# Nanobody variants against an Actinomadura UTRA domain

The target is a UTRA domain-containing protein from Actinomadura, and the sequence used may represent just one of its domains.

Target sequence: MTPKTELKQVEEIDPPDEVATRLDLPEGEKTLIRKRHMFADERPVQLAASYISMSIAGGVDIAFPDTGPTGLYERLAERGHRVVRFTEEIESRRPTDEEADFLRISSAQHVLEVVRLAYDRVGRPIEAVVNVFPSQLWKLTYEWAAEE

Starting nanobody (VHH): QVQLQESGGGLVMTGGSLRLSCAVSGRIDDLLAVAWFRQAPGKEREFVSGMILGLNRTYSADSVKDRFTISRDKTKNTVYLQMNSLKPEDTAVYYCAALELSEDPNTYDAKDYDYWGQGTQVTVSS

Folding the sequences together gives this model.
Amino acid sequence: MTPKTELKQVEEIDPPDEVATRLDLPEGEKTLIRKRHMFADERPVQLAASYISMSIAGGVDIAFPDTGPTGLYERLAERGHRVVRFTEEIESRRPTDEEADFLRISSAQHVLEVVRLAYDRVGRPIEAVVNVFPSQLWKLTYEWAAEE
Amino acid sequence: QVQLQESGGGLVMTGGSLRLSCAVSGRIDDLLAVAWFRQAPGKEREFVSGMILGLNRTYSADSVKDRFTISRDKTKNTVYLQMNSLKPEDTAVYYCAALELSEDPNTYDAKDYDYWGQGTQVTVSS
């Protein structure tokens, strides 16, 4: 299996309403979107869109090499936005036209939408990542320790 | 594919101003950044000023950040470099360059830029 990621968008945008709500954004606040398309063996397997409010992201230098979420989180922490907690919400739904076209699936097939929110120590949402997977190709597995 | 064409260079006295233009054509939506570099005789090409197109965010070398301003006219797909308070040490060939969307760009490094214009000479005389 040969993984490949294509960066498709790096832009300041007005966020989708659902994202703005999840990030608890003031009205009219823009976000940095980083959109990626992902492949395994040239087969499309995932879309991902990361959103961070521009009030937080405006000080992060995207020109600096960033080798993934860990590097971004270190830059955010240096600016006072240390992520300490994540949540994920998982939904099975029909794809959008764009999703179906990229993933090479029909509109009758389902995708798994996994929305991860990253929070700081005071509970402020820092980043929302919307991941979309073709449900026929992916299994989600969770493991955690029993509470003491 | 992207093509870049510079214009606006010339001879100017110390303290003067020039405005360079870079006309950008082709698949502009595939670009992360457009930047200006310069090369004085016998020196390596150095970063001057750049713009992240999707963010309208500009960044400049410390040596010029108070004197040079980069801007963009989206309707003409043109990026400008306004150069004020010019000094003899600003004498160089100025190049427009463009960088494609990529995971780990160094937008200050000429080696990361995918497309280059032909250059335009700026000469600042005392």

The site comprises target strand residues T5, L7 through E12, L32 and R36, helical residues M54, V60 and A63, and loop residues G58 and F64 through D66. Numbering is sequential along each chain and follows no antibody scheme. All structures and binding outcomes here are computed, and none is measured.

In the starting design, the binder's CDR1 residue L32 rests on target V10. In CDR2, G54 forms a backbone hydrogen bond with target E12, I52 and L55 contact target I62, and R57 hydrogen-bonds to the backbone of target G58 and V60. In CDR3, L101 meets target K8, while T107 and Y108 lie against target A63. Each variant is built on the best design so far and compared with it.

## The CDR2 backbone contact and the CDR3 loop

Checked in silico, G54N/D104T looks like a large downgrade. Binder G54 had paired its backbone with target E12, while D104 in CDR3 only grazed target P65 and T67. The variant cannot be placed reliably on the target, so its contacts offer no explanation. Asparagine may crowd the close approach between the two backbones.

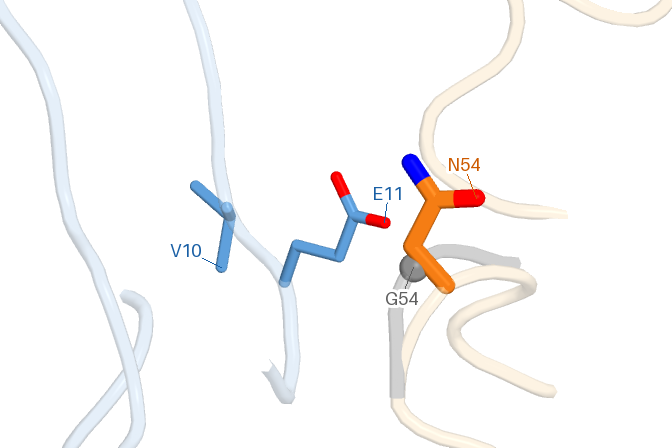
Binder swap G54N near target V10 and E11, with the old side chain in gray, the new one in orange and target residues in blue. Here and below, any dashes link polar atoms that lie close in one sampled model; the text counts only contacts that most of the models share.

The model says D104G/T107P strengthens the interface. Where aspartate made only glancing contact, binder G104 forms a backbone hydrogen bond with target P65. Position 107 moves from target A63 to F64, whose aromatic ring is a natural partner for proline. Glycine may let CDR3 bend toward the target while proline stiffens the stretch that follows, though their contributions cannot be separated. Binder L55 loses target I62 and R57 loses its bond to target V60, but both swaps are carried forward.

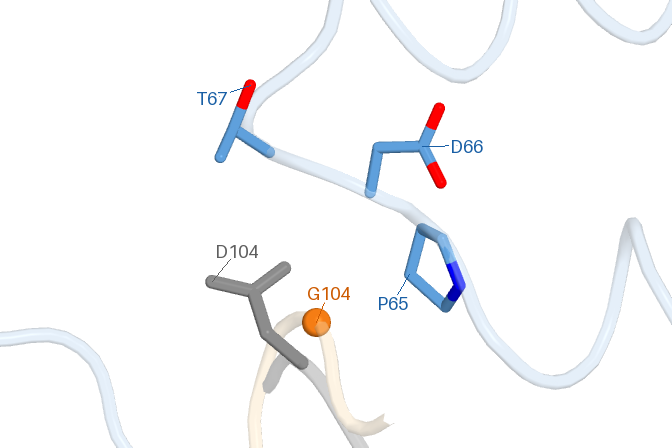
Binder swap D104G beside target P65, D66 and T67.

As for G54N/Y59L, the binder is predicted to end up binding far worse. Binder Y59, in CDR2, had covered target V60, and leucine offers a smaller, nonaromatic surface. No dependable binding mode emerges. G54N has now given this result with two different partners, which casts suspicion on it without clearing Y59L.

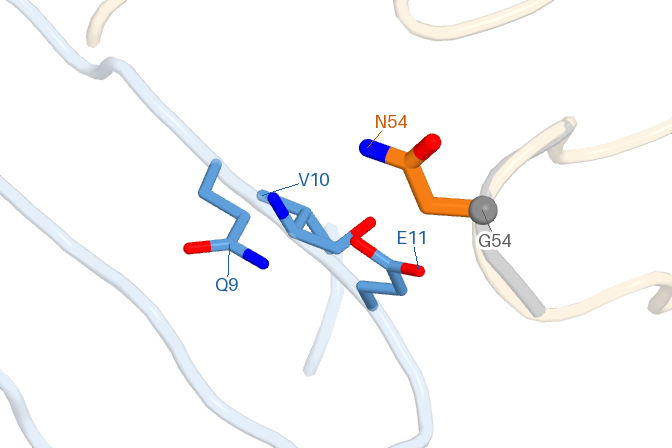
Binder swap G54N near target Q9, V10 and E11, with the variant laid onto the earlier design's pose.

The L55S/L101N variant's engagement with the target likely fades sharply. Binder L55 had nestled against target E11, E12 and L32, and binder L101 had lain along target L7 through V10. The model finds no convincing arrangement for the variant. Both replacements are polar, so the loss of nonpolar cover at two places along the target strand is a plausible cause.

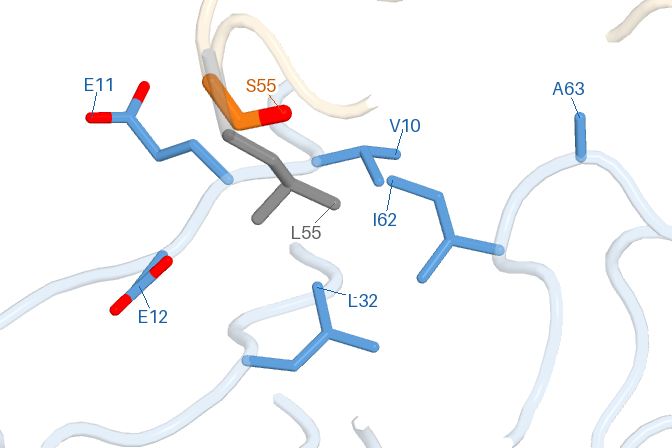
Binder swap L55S with target V10, E11, E12, L32, I62 and A63.

The likely effect of G104D/P107S is that binding gets much weaker. These swaps alter the residues that had bonded to target P65 and leaned on target F64, and the binder's placement becomes uncertain. Aspartate restores the starting residue at 104, while serine lacks both proline's ring and the methyl group of the original threonine. The result is consistent with a need for nonpolar surface at 107, flexibility at 104, or both.

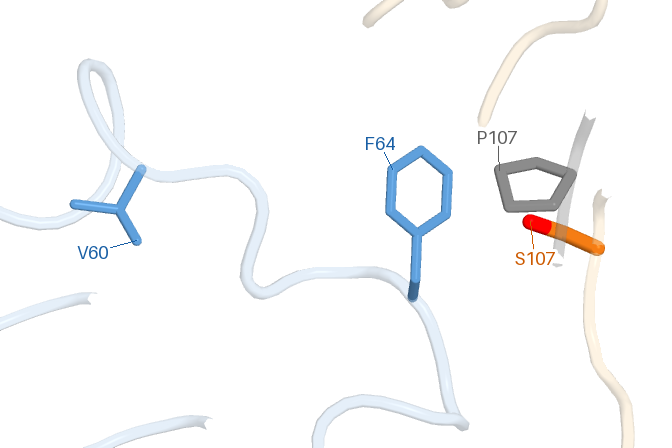
Binder swap P107S near target V60 and F64.

## The surface around target V10 and F64

For the L32Q/L55I variant, predicted affinity declines. Binder L32 had spanned target V10 and F64, but glutamine reaches only F64. Binder I55 retains target E11 and E12 and loses target L32. A polar amide seems a poor match for the hydrophobic V10 surface, although either lost contact could contribute.

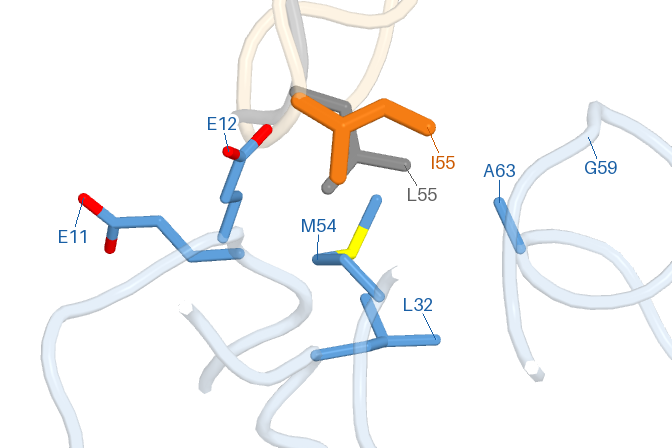
Binder swap L55I with target E11, E12, L32, M54, G59 and A63.

In silico, G54V/Y59W looks like a major step down. Valine puts a branched side chain where binder G54 bonded to the backbone of target E12, and tryptophan enlarges the ring that sat on target V60. With no trustworthy complex to inspect, crowding at either position remains a conjecture.

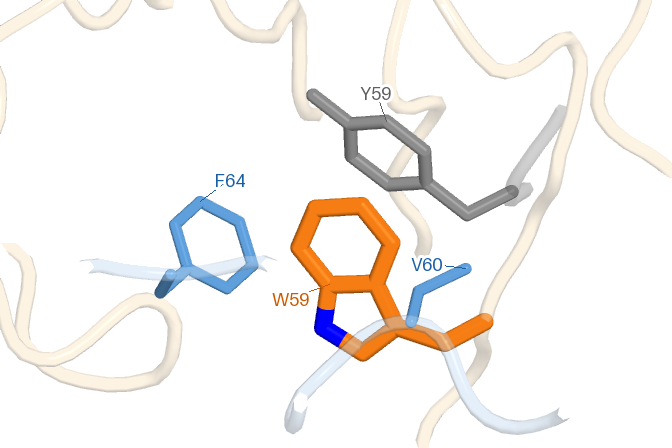
Binder swap Y59W beside target V60 and F64.

According to the model, G54A/P107I greatly weakens the interface. The variant has no well-defined position on the target, leaving the earlier contacts with target E12 and F64 unconfirmed. Alanine adds only a methyl group at binder 54, so the site may leave almost no room, or may require a backbone shape peculiar to glycine. Isoleucine keeps 107 nonpolar but gives up proline's constraint, and could also be responsible.

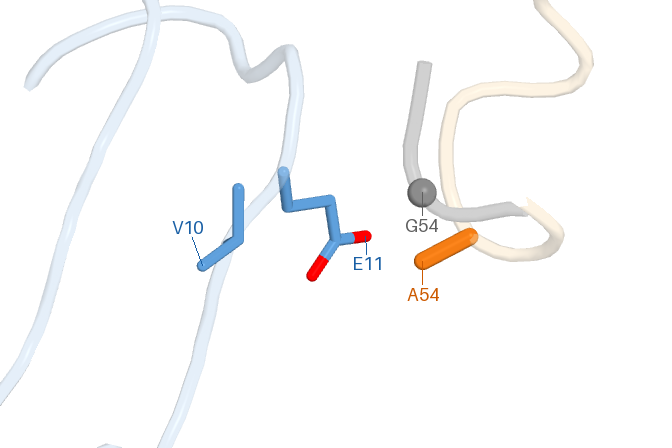
Binder swap G54A near target V10 and E11.

With L32M/G104N, the binder is expected to bind worse. Binder M32 preserves leucine's contacts with target V10 and F64, whereas N104 loses the backbone bond to target P65 and merely skims T67. The contacts therefore point toward position 104, though the more flexible methionine may carry a cost of its own.

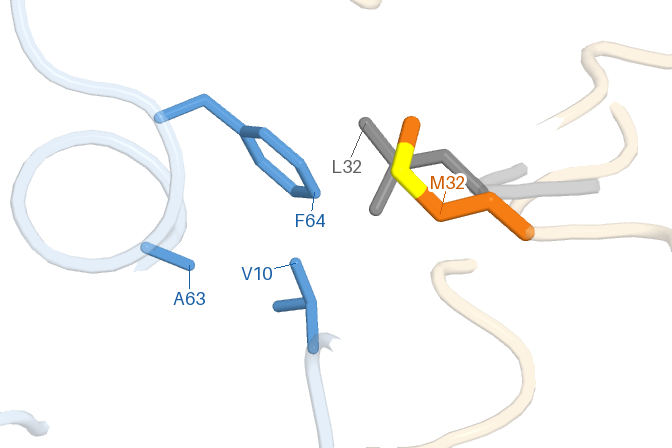
Binder swap L32M with target V10, A63 and F64.

The L32D/G54S variant's hold on the target likely drops steeply, and no credible complex is obtained. Aspartate brings a charge to where binder L32 met target V10 and F64, a nonpolar setting in which it would be costly to bury. Serine again adds a side chain at the backbone contact with target E12. Every replacement of binder G54 has accompanied a large predicted loss, though always alongside a second swap.

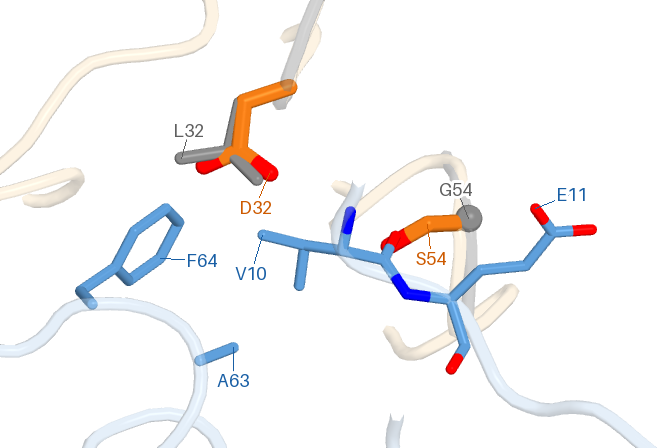
Binder swaps L32D and G54S with target V10, E11, A63 and F64, the variant laid onto the earlier design's pose.

## The target strand and the V60 patch

The likely effect of R57K/L101E is that binding gets neither stronger nor weaker. Binder K57 hydrogen-bonds to the backbone of target G58, which arginine had only brushed in the best design so far. Binder E101 trades leucine's broad contact along target L7 through V10 for a salt bridge with target K8. The nanobody shifts: its L32 leaves target V10 for L7, its S102 pairs with the L7 backbone, and its E103 reaches target K4. Gains and losses appear to cancel, and the swaps are not retained.

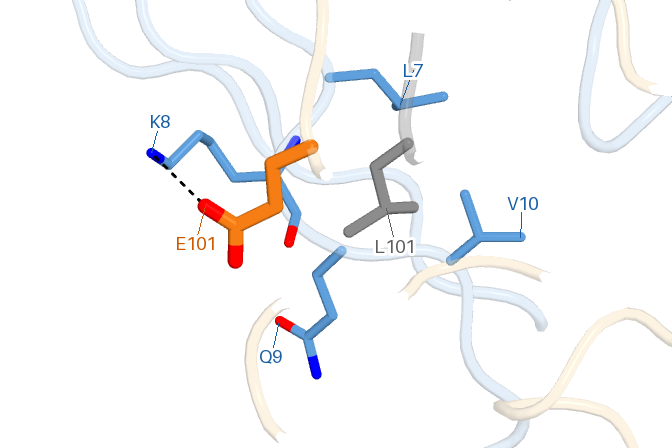
Binder swap L101E along target L7, K8, Q9 and V10.

For the L55I/P105V variant, computed affinity improves. Binder I55 keeps target E11 and E12 and exchanges target L32 for V60. In CDR3, V105 settles against target P65, where proline had only slight contact with F64 and P65. Both branched side chains plausibly fit these nonpolar surfaces more closely. L55I also appeared in the poorer L32Q/L55I variant, so its value may depend on its partner, or P105V may supply the gain. Both swaps join the best design so far.

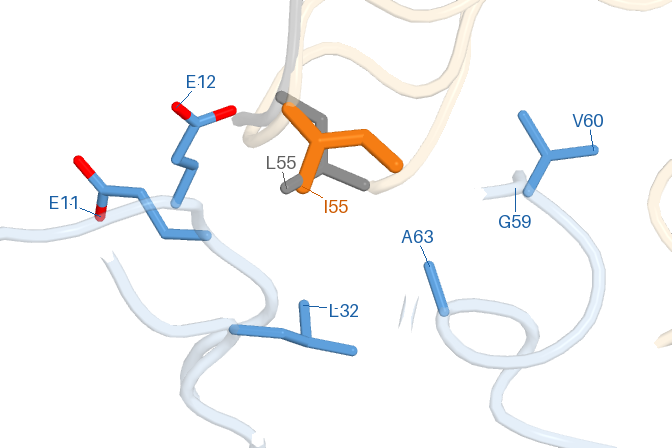
Binder swap L55I with target E11, E12, L32, G59, V60 and A63.

## The flanks at target G58 and R36

On computational checking, R57N/E103R looks like a severe downgrade. Binder N57 reproduces the contacts arginine now makes, bonding to the backbone of target G58 and touching V60. Binder E103, however, had lain against target T5, L7 and R36 and formed a salt bridge with R36, and R103 makes no lasting contact. Repulsion between the two arginines is a likely explanation. Binder L32 and V105 also lose target P65, and I55 loses target V60.

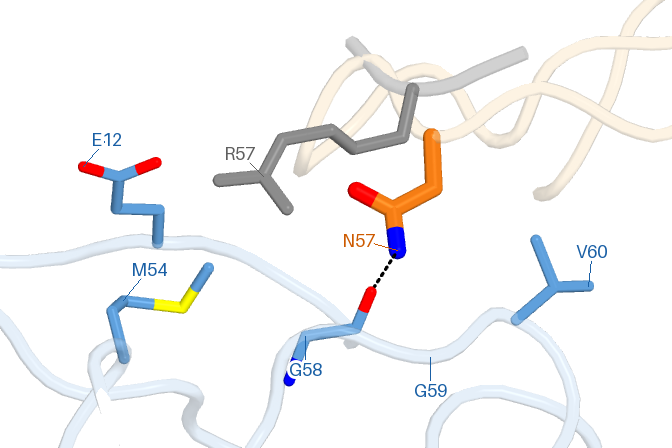
Binder swap R57N with target E12, M54, G58, G59 and V60.

The model indicates that E103R/G104T substantially weakens the interface. Binder R103 again forfeits the salt bridge to target R36 and only grazes P65. Binder T104 sits more firmly against target P65 and D66 than glycine, whose contact is by now light, while I55 loses target V60. The added contact evidently does not compensate, and the repeated result implicates the charge reversal at 103.

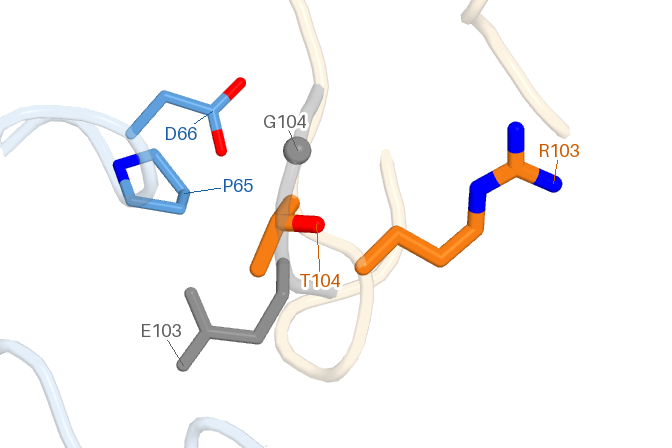
Binder swaps E103R and G104T near target P65 and D66, with the old binder laid onto the new pose.

As for S102A/P107L, the binder ends up with weaker predicted binding. Binder 102 is marginal before and after, staying lightly in touch with target L7. Leucine at 107 fails to keep proline's contact with target F64, suggesting that shape matters here as well as hydrophobicity. Binder R57 gains contact with target G58 and E103 gains a salt bridge to target R34, but binder L32, I55 and E103 lose target P65, V60 and T5, respectively.

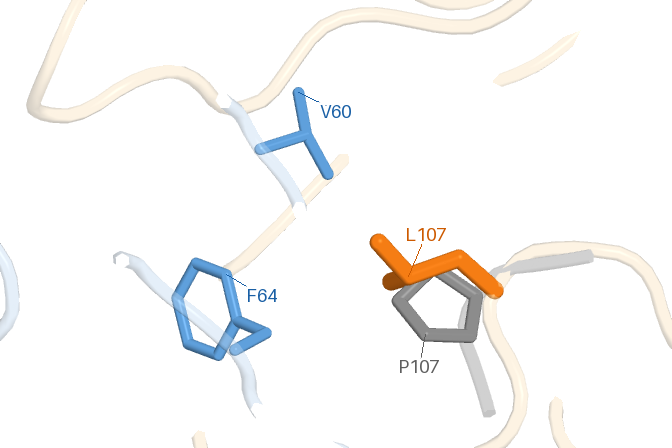
Binder swap P107L near target V60 and F64.

The R57Y/G104Y variant's engagement with the target likely falls off markedly. Binder Y57 lies against target G59 and V60 but lacks the hydrogen bond to G58. Binder Y104 contacts target G68 in place of P65 and D66, and I55 again loses target V60. The bulky rings may displace the loops, though neither swap is tested alone.

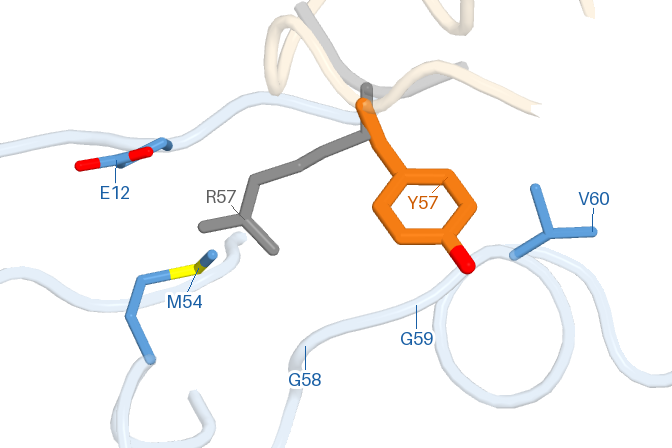
Binder swap R57Y with target E12, M54, G58, G59 and V60.

## The complete interface

The best design overall carries L55I/D104G/P105V/T107P. It is predicted to bind far better than the starting nanobody, with moderate confidence in the modelled interface.

Final sequence: QVQLQESGGGLVMTGGSLRLSCAVSGRIDDLLAVAWFRQAPGKEREFVSGMILGINRTYSADSVKDRFTISRDKTKNTVYLQMNSLKPEDTAVYYCAALELSEGVNPYDAKDYDYWGQGTQVTVSS

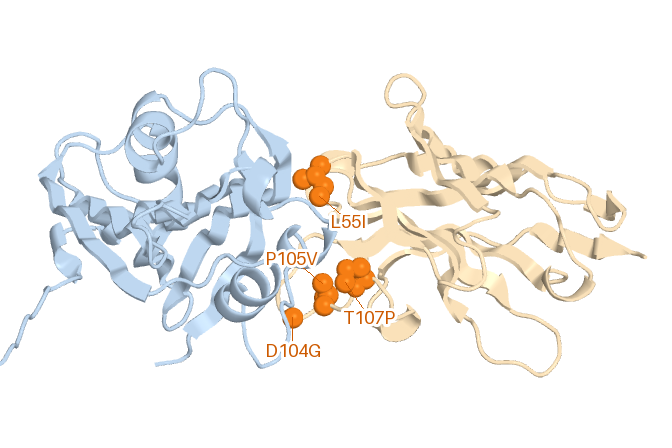
The whole final complex, with the target in pale blue, the binder in pale orange and side chains that differ from the start as orange spheres.

Along the target strand, the predictions favor glycine at binder 54 for the backbone bond to target E12, with aliphatic side chains at binder 32, 55 and 101 covering target V10, E11 and L7. Glutamate at 101 appears tolerated in a shifted arrangement that pairs it with target K8. At binder 103, the predictions favor an acidic residue facing target R36.

Around target V60, F64 and P65, they favor nonpolar cover from binder I52, Y59, V105, P107 and Y108, together with a flexible glycine at 104. Binder 57 seems best served by a side chain that can donate a hydrogen bond to the backbone of target G58. Because the swaps come in pairs, these preferences remain inferences. On that basis, the changes to avoid are any side chain at binder 54 or 104, polar residues at 32 or 55, a positive charge at 103, and replacement of the proline at 107.